# A nanobody interface around a loop phenylalanine

A phenylalanine in a loop near the target's N terminus was the most distinctive residue of the site, touched by four side chains of the starting binder. The target was the Phage-Barnase-EndoU-ColicinE5/D-RelE like nuclease 3 domain-containing protein from Alicyclobacillaceae, and the binder was a 115-residue nanobody. All structures and binding effects described here were computed, and none was measured.

Target sequence: MPCKEVFTGHVAIQGEDFRRIQEAADRGQNLWRLSPVRTAQEVGTRHLGFRMNDIYTLVEQYRDADSGLMYAVVRVKHRDCVFLVRLYQPVKQGAGGIWVVQSVVEIT

Starting nanobody: QLQLVESGGGLVQAGGSMRLSCAASRNISNYNMGWHRQAPGKQRELVAKILKLATYYADSVKGRFTISRDNTKNTVYLQMNSLKVEDTAVYYCAAVDPDSDEDYWGQGTQVTVSS

Folding the sequences together gives this model.
């Protein structure tokens, strides 16, 4: 039984302004955005059809040499299905940078 | 039972624009909503989808088509610009219930793009 309620593919969230979101995080607001796992969970439950009690595990975090951007991969176990959520930091790189979801793929 | 009714299709010249509407019989704010199309002799293909604020577009329509929703009217839209003859198809609205595996489909609306 496929988990069709989960949004897959390249993700674009309407109305996101990455610079404004980063500025809010710099002021101590919405600090969950500084964690790739927490970002996958919050964005996933708000917009992608995941559940808060799904199992979220950081699998990989790396810097892409061509773009210079930091990436992360979070595995999500949702019901009988497994997904990979790819995230990147669009404004600042490192501990102070916000994470945003780039894509979701099902691997089950 | 959720019912979906498409409207807005018809005949349009290449380069033109058209807006499709999909009216739902109840609240769809939590549904994964999509537009699919089926050209003669081809399989049905996903064109665009929306869940909350997340959107997706097939590469063949990216930059030309826009999916949107109006939750106060339980309606999803597909704005189609710069239409091409290869966009000719029956367009279907689809919904995925967040609590089940069941898909809901409208009956479709014909879009014909003439050169």
């Amino acid at each position: 039984m496929p988990c069709k309620e989960v949004f897959t593919g390249h993700v674009a969230i309407q109305g996101e302004d990455f610079r404004r979101i980063q500025e809010a995080a710099d002021r101590g607001q919405n600090l969950w955005r500084l964690s790739p796992v927490r970002t996958a969970q919050e964005v996933g439950t708000r917009h992608l059809g995941f559940r808060m009690n799904d199992i979220y595990t950081l699998v990989e975090q790396y810097r892409d040499a061509d773009s210079g951007l930091m990436y992360a991969v979070v595995r999500v176990k949702h019901r009988d299905c497994v997904f990979l959520v790819r995230l990147y930091q669009p404004v600042k790189q490192g501990a102070g940078g916000i994470w945003v979801v780039q894509s979701v793929v099902e691997i089950t | 039972q959720l019912q979906l009714v498409e409207s807005g299709g018809g005949l349009v010249q290449a380069g033109g624009s058209m807006r499709l509407s999909c009216a739902a019989s109840r609240n769809i704010s939590n549904y994964n909503m999509g537009w699919h199309r089926q050209a003669p002799g081809k399989q049905r293909e996903l064109v665009a989808k929306i869940l909350k604020l997340a959107t997706y577009y097939a590469d063949s329509v990216k930059g030309r088509f826009t999916i949107s929703r109006d939750n106060t009217k339980n309606t999803v839209y597909l704005q189609m610009n710069s239409l091409k003859v290869e966009d000719t198809a029956v367009y279907y609205c689809a919904a995925v219930d967040p609590d089940s595996d069941e898909d809901y489909w409208g009956q479709g609306t014909q879009v014909t793009v003439s050169s």

Residues are numbered sequentially along each chain, without an antibody numbering scheme. Every change was made in the binder, on the running best.

## CDR2 against the target's loop and helix

With K49L present, the binder's predicted hold on the target loosened greatly. The lysine had rested against target F7, the loop phenylalanine, and hydrogen-bonded to the backbone and side chain of target T8. Leucine keeps a hydrocarbon surface but lacks the amino group for those bonds, which may explain why no reliable complex was obtained.

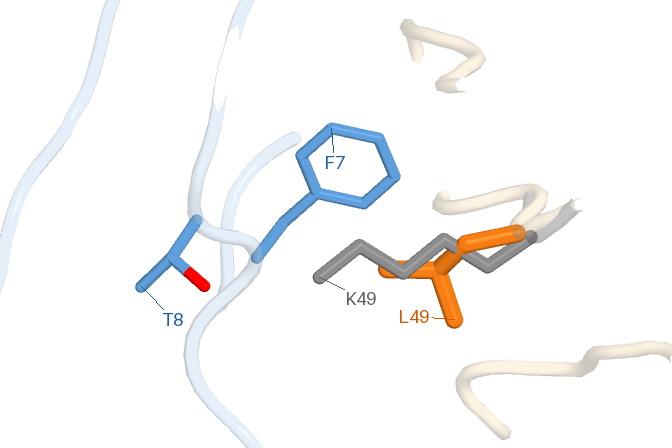
K49L laid onto the earlier pose, with the old side chain in gray, the new one in orange and target F7 and T8 in blue. Dashes in these pictures mark polar contacts in a single prediction; a bond that most other predictions lack is treated as absent in the text.

For T55F, the finding was that predicted binding improved. The backbone pairing with target A12 survived, while the threonine's additional hydrogen bond gave way to a ring lying across target A12, I13 and Q14. The broader packing probably outweighed the lost bond, and T55F was carried forward.

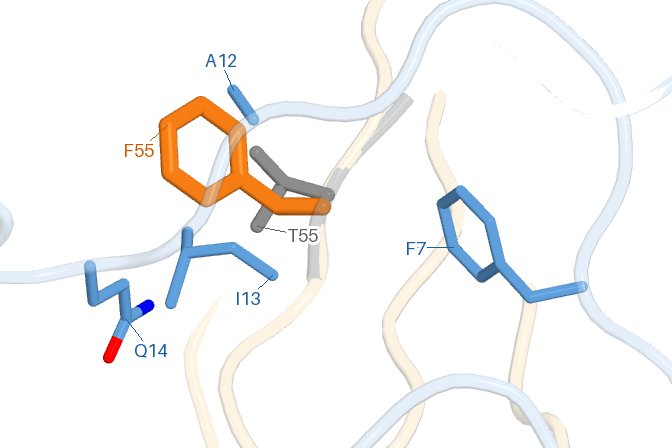
T55F with target F7, A12, I13 and Q14.

The L51Y mutant looked, in the model, like a large setback. The leucine had fitted between target F7 and the helical residues H47 and L48, whereas the tyrosine variant could not be placed with confidence. A rigid, hydroxyl-bearing ring may have been too large for the space between loop and helix.

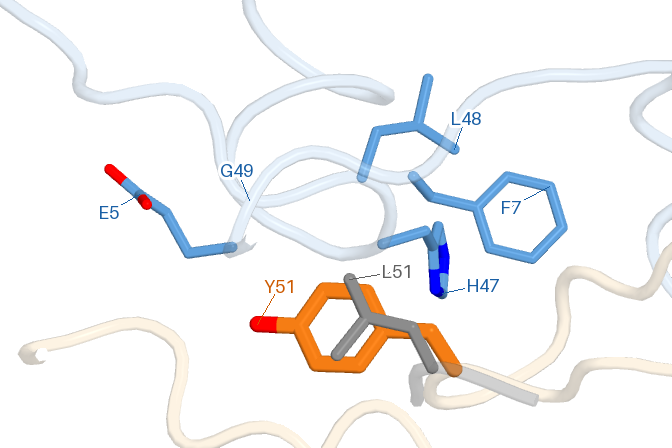
L51Y with target E5, F7, H47, L48 and G49.

In predicted binding, the L53Q variant underperformed the running best. Glutamine kept the backbone pairing with target Q14 and the packing against target H47, and its backbone gained a hydrogen bond to H47. It lost the leucine's packing against Q14, however, suggesting that nonpolar coverage was worth more here than another polar contact.

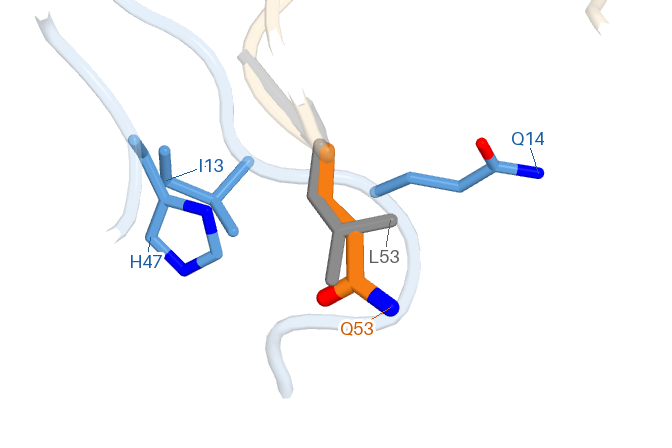
L53Q with target I13, Q14 and H47.

## The wider surroundings of target F7

The N32F variant was predicted to bind far worse. In CDR1, the asparagine had hydrogen-bonded to the backbone of target K4, and with phenylalanine no dependable binding arrangement emerged. The ring could not make that bond and was plausibly too bulky to offer useful packing in exchange.

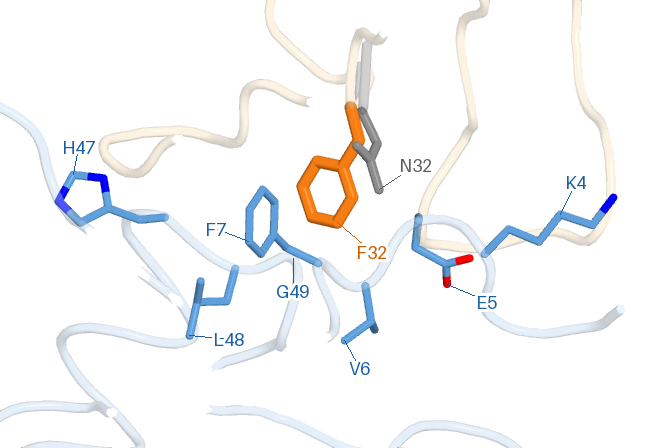
N32F laid onto the earlier pose, with target K4 to F7 and H47 to G49.

The next step, A54K, sharply lowered the computed affinity. This CDR2 alanine had set its methyl group against target F7, and the lysine variant yielded no convincing complex. A long, charged side chain was probably hard to accommodate so close to the aromatic ring.

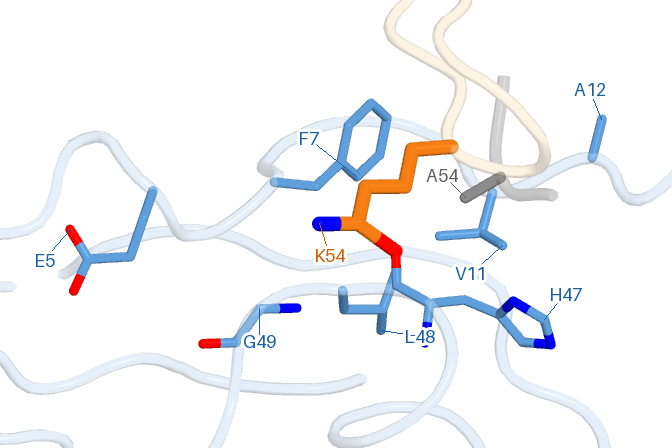
A54K among target residues including F7, V11, A12, H47 and L48.

With D97S in place, the modelled hold on the target stayed about the same. Aspartate and serine at this CDR3 position both merely grazed target E5, so there was apparently little to gain or lose. The running best retained D97.

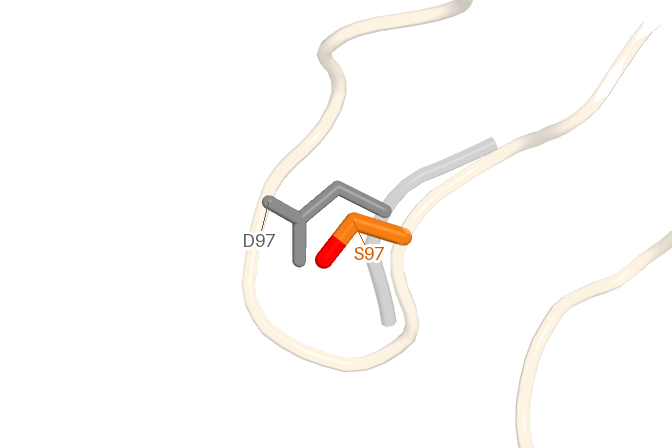
D97S, with no target residue close enough to be drawn.

The result for I50L was a severe deterioration in predicted binding. The CDR2 isoleucine had only brushed target F7, yet its isomer left the binder without a trustworthy placement. The contacts did not explain this, although the branching of isoleucine may have helped to position the neighbouring binder residues K49 and L51.

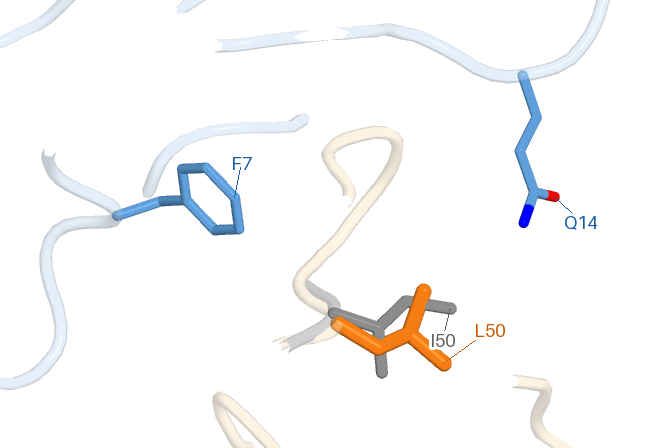
I50L laid onto the earlier pose, with target F7 and Q14.

The L51F mutant appeared, by prediction, to be a long way behind the running best. The leucine's contacts with target F7, H47 and L48 gave way to an unresolved binding mode. Since phenylalanine fared like tyrosine, the size or flatness of the ring was a likelier obstacle than the hydroxyl group.

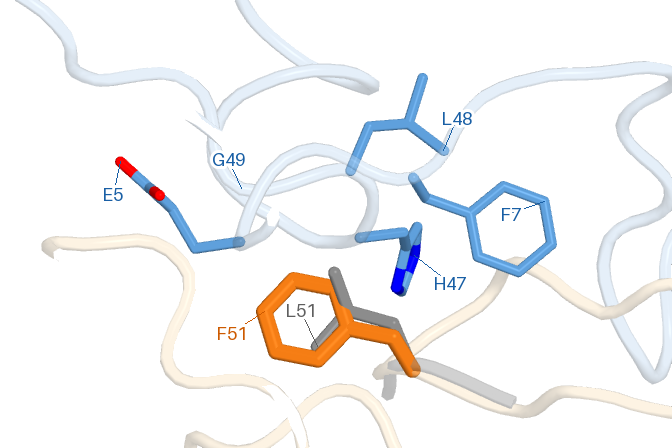
L51F laid onto the earlier pose, with target E5, F7, H47, L48 and G49.

Computed binding of the F55Q variant fell short of the running best. Glutamine preserved the backbone pairing with target A12 but gave up the ring's packing along A12, I13 and Q14. Both polar residues examined here thus trailed phenylalanine, consistent with this stretch of loop favoring a broad nonpolar partner.

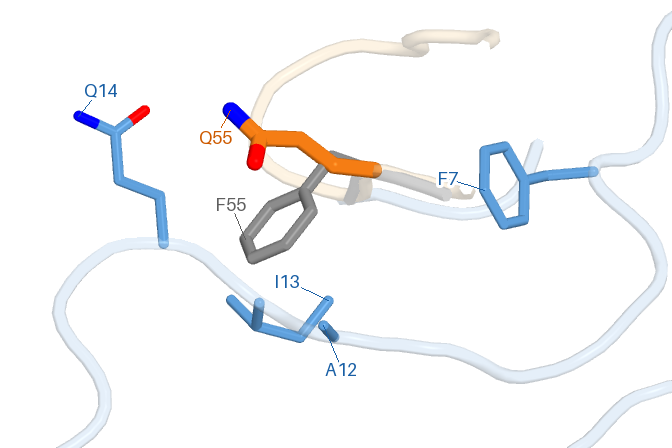
F55Q with target F7, A12, I13 and Q14.

The N32I variant was predicted to bind far better. Isoleucine exchanged the hydrogen bond to the backbone of target K4 for packing against target E5 and F7, while the backbones of binder D97 and S100 gained hydrogen bonds to K4. Set beside N32F, this suggested room for a compact hydrophobic group but not for a ring. N32I joined T55F in the running best.

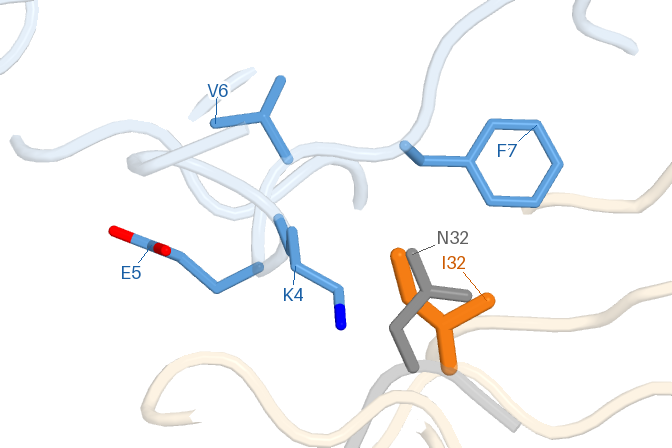
N32I with target K4, E5, V6 and F7.

The following step, I32R, greatly reduced the expected affinity. Where isoleucine had lain against target E5 and F7, arginine produced no credible complex. Although E5 offered an opposite charge, the long, strongly hydrated side chain seemed a poor substitute for compact packing.

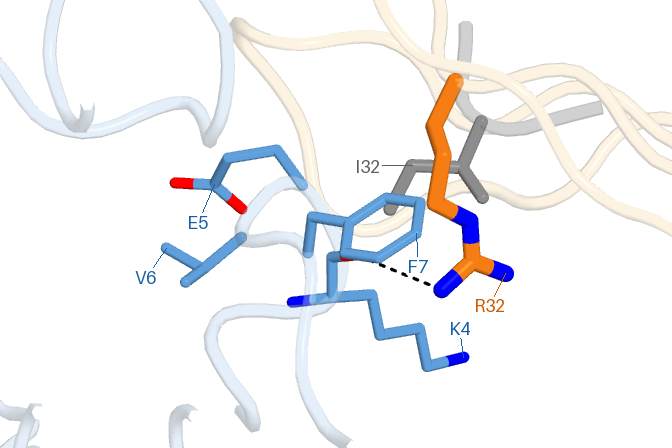
I32R with target K4, E5, V6 and F7.

## CDR3 and the target's N terminus

Once V96I was introduced, the predicted hold on the target weakened markedly. Isoleucine lay against target K4 as valine had, but the backbone hydrogen bonds from binder D97 and S100 to that lysine disappeared. One extra carbon may have been enough to shift the lysine relative to CDR3.

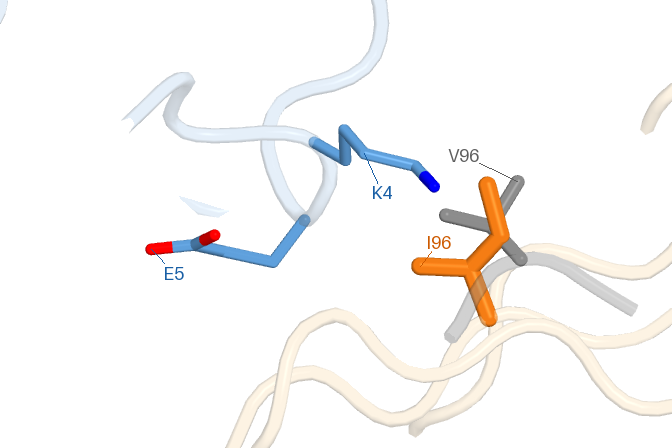
V96I with target K4 and E5.

For D97E, the outcome was a steep decline in modelled binding. Glutamate only skimmed target E5, and the backbone bonds from binder positions 97 and 100 to target K4 were lost. A new salt bridge between binder D99 and target R51, with added packing of binder D103 against K4, did not compensate. Because serine had been tolerated, albeit before N32I, the longer side chain may have rearranged the loop.

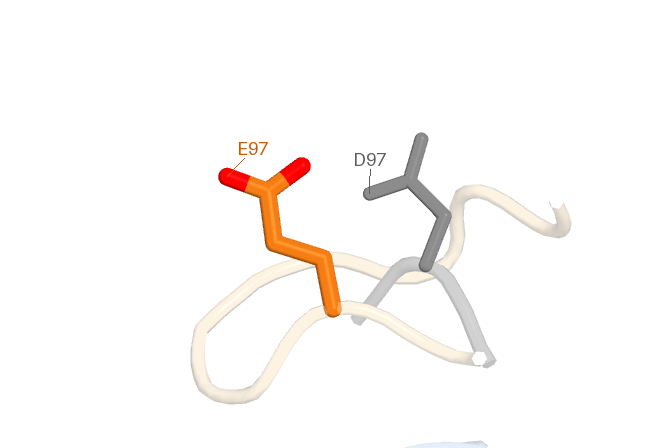
D97E with the old binder laid onto the new pose and no target residue close enough to be drawn.

The P98Y mutant looked much poorer in predicted binding. Proline had made only glancing contact with target P2, K4 and E5, yet the tyrosine variant could not be reliably positioned. Those slight contacts did not account for the result; the loss of proline's backbone constraint and the added bulk were both possible causes.

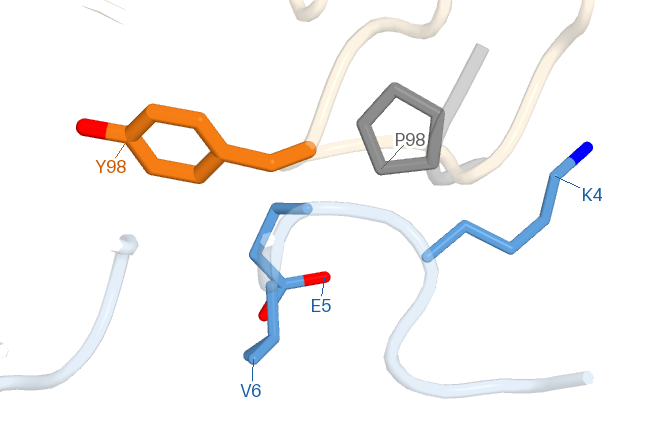
P98Y laid onto the earlier pose, with target K4, E5 and V6.

In computed binding, the D101S variant outperformed the running best. Aspartate had scarcely reached target K4, whereas serine hydrogen-bonded to the backbone of target P2 and to target E5 and R79. Binder D103 gained packing against K4, although the backbone bonds from binder D97 and S100 were lost, so these were evidently dispensable in this arrangement. A neutral hydroxyl, able to donate and accept hydrogen bonds, probably suited the mixed charges better than a carboxylate did. The change was kept.

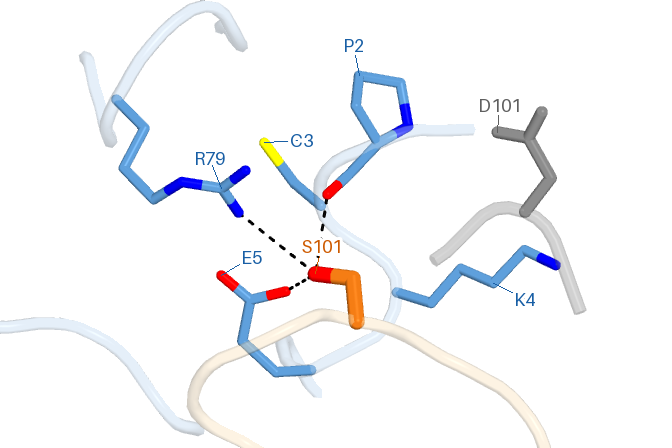
D101S with the old binder laid onto the new pose, beside target P2, C3, K4, E5 and R79.

## The interface as a whole

The best design overall was N32I+T55F+D101S. It was predicted to bind far better than the starting nanobody, and its interface was modelled with confidence.

Final nanobody: QLQLVESGGGLVQAGGSMRLSCAASRNISNYIMGWHRQAPGKQRELVAKILKLAFYYADSVKGRFTISRDNTKNTVYLQMNSLKVEDTAVYYCAAVDPDSSEDYWGQGTQVTVSS

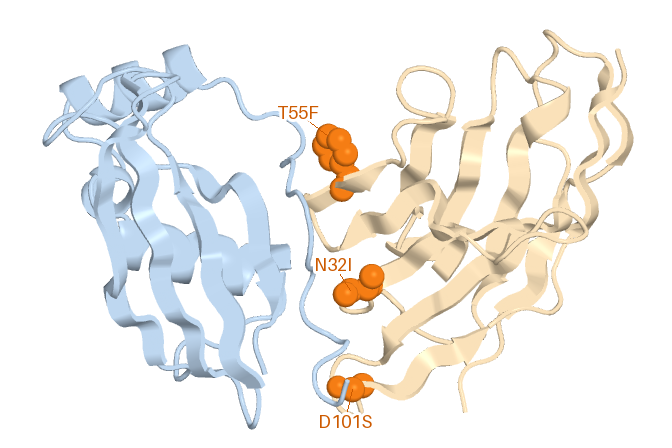
The final complex, with the target in pale blue, the binder in pale orange and the side chains of N32I+T55F+D101S as orange spheres.

The predictions favored a binder that surrounded target F7 with closely fitted side chains: a compact aliphatic residue at 32, leucine at 51 and alanine at 54, alongside Y56, which was never varied. Lysine at 49 supplied both packing against F7 and a hydrogen bond to the backbone of target T8. Along target A12 to Q14, the preference was for backbone pairing reinforced by nonpolar side chains, leucine at binder position 53 and phenylalanine at 55. At the target's N terminus, the favored design held K4 with binder V96 and a salt bridge from D103, and offered a small hydroxyl at 101 to target P2, E5 and R79.

The predictions argued against aromatic rings at binder positions 32 and 51, long cationic side chains at 32 and 54, and glutamine at 53 and 55. They also favored leaving I50, V96 and P98 alone and keeping position 97 short, since even conservative changes, or changes with little direct contact, could carry a large predicted cost.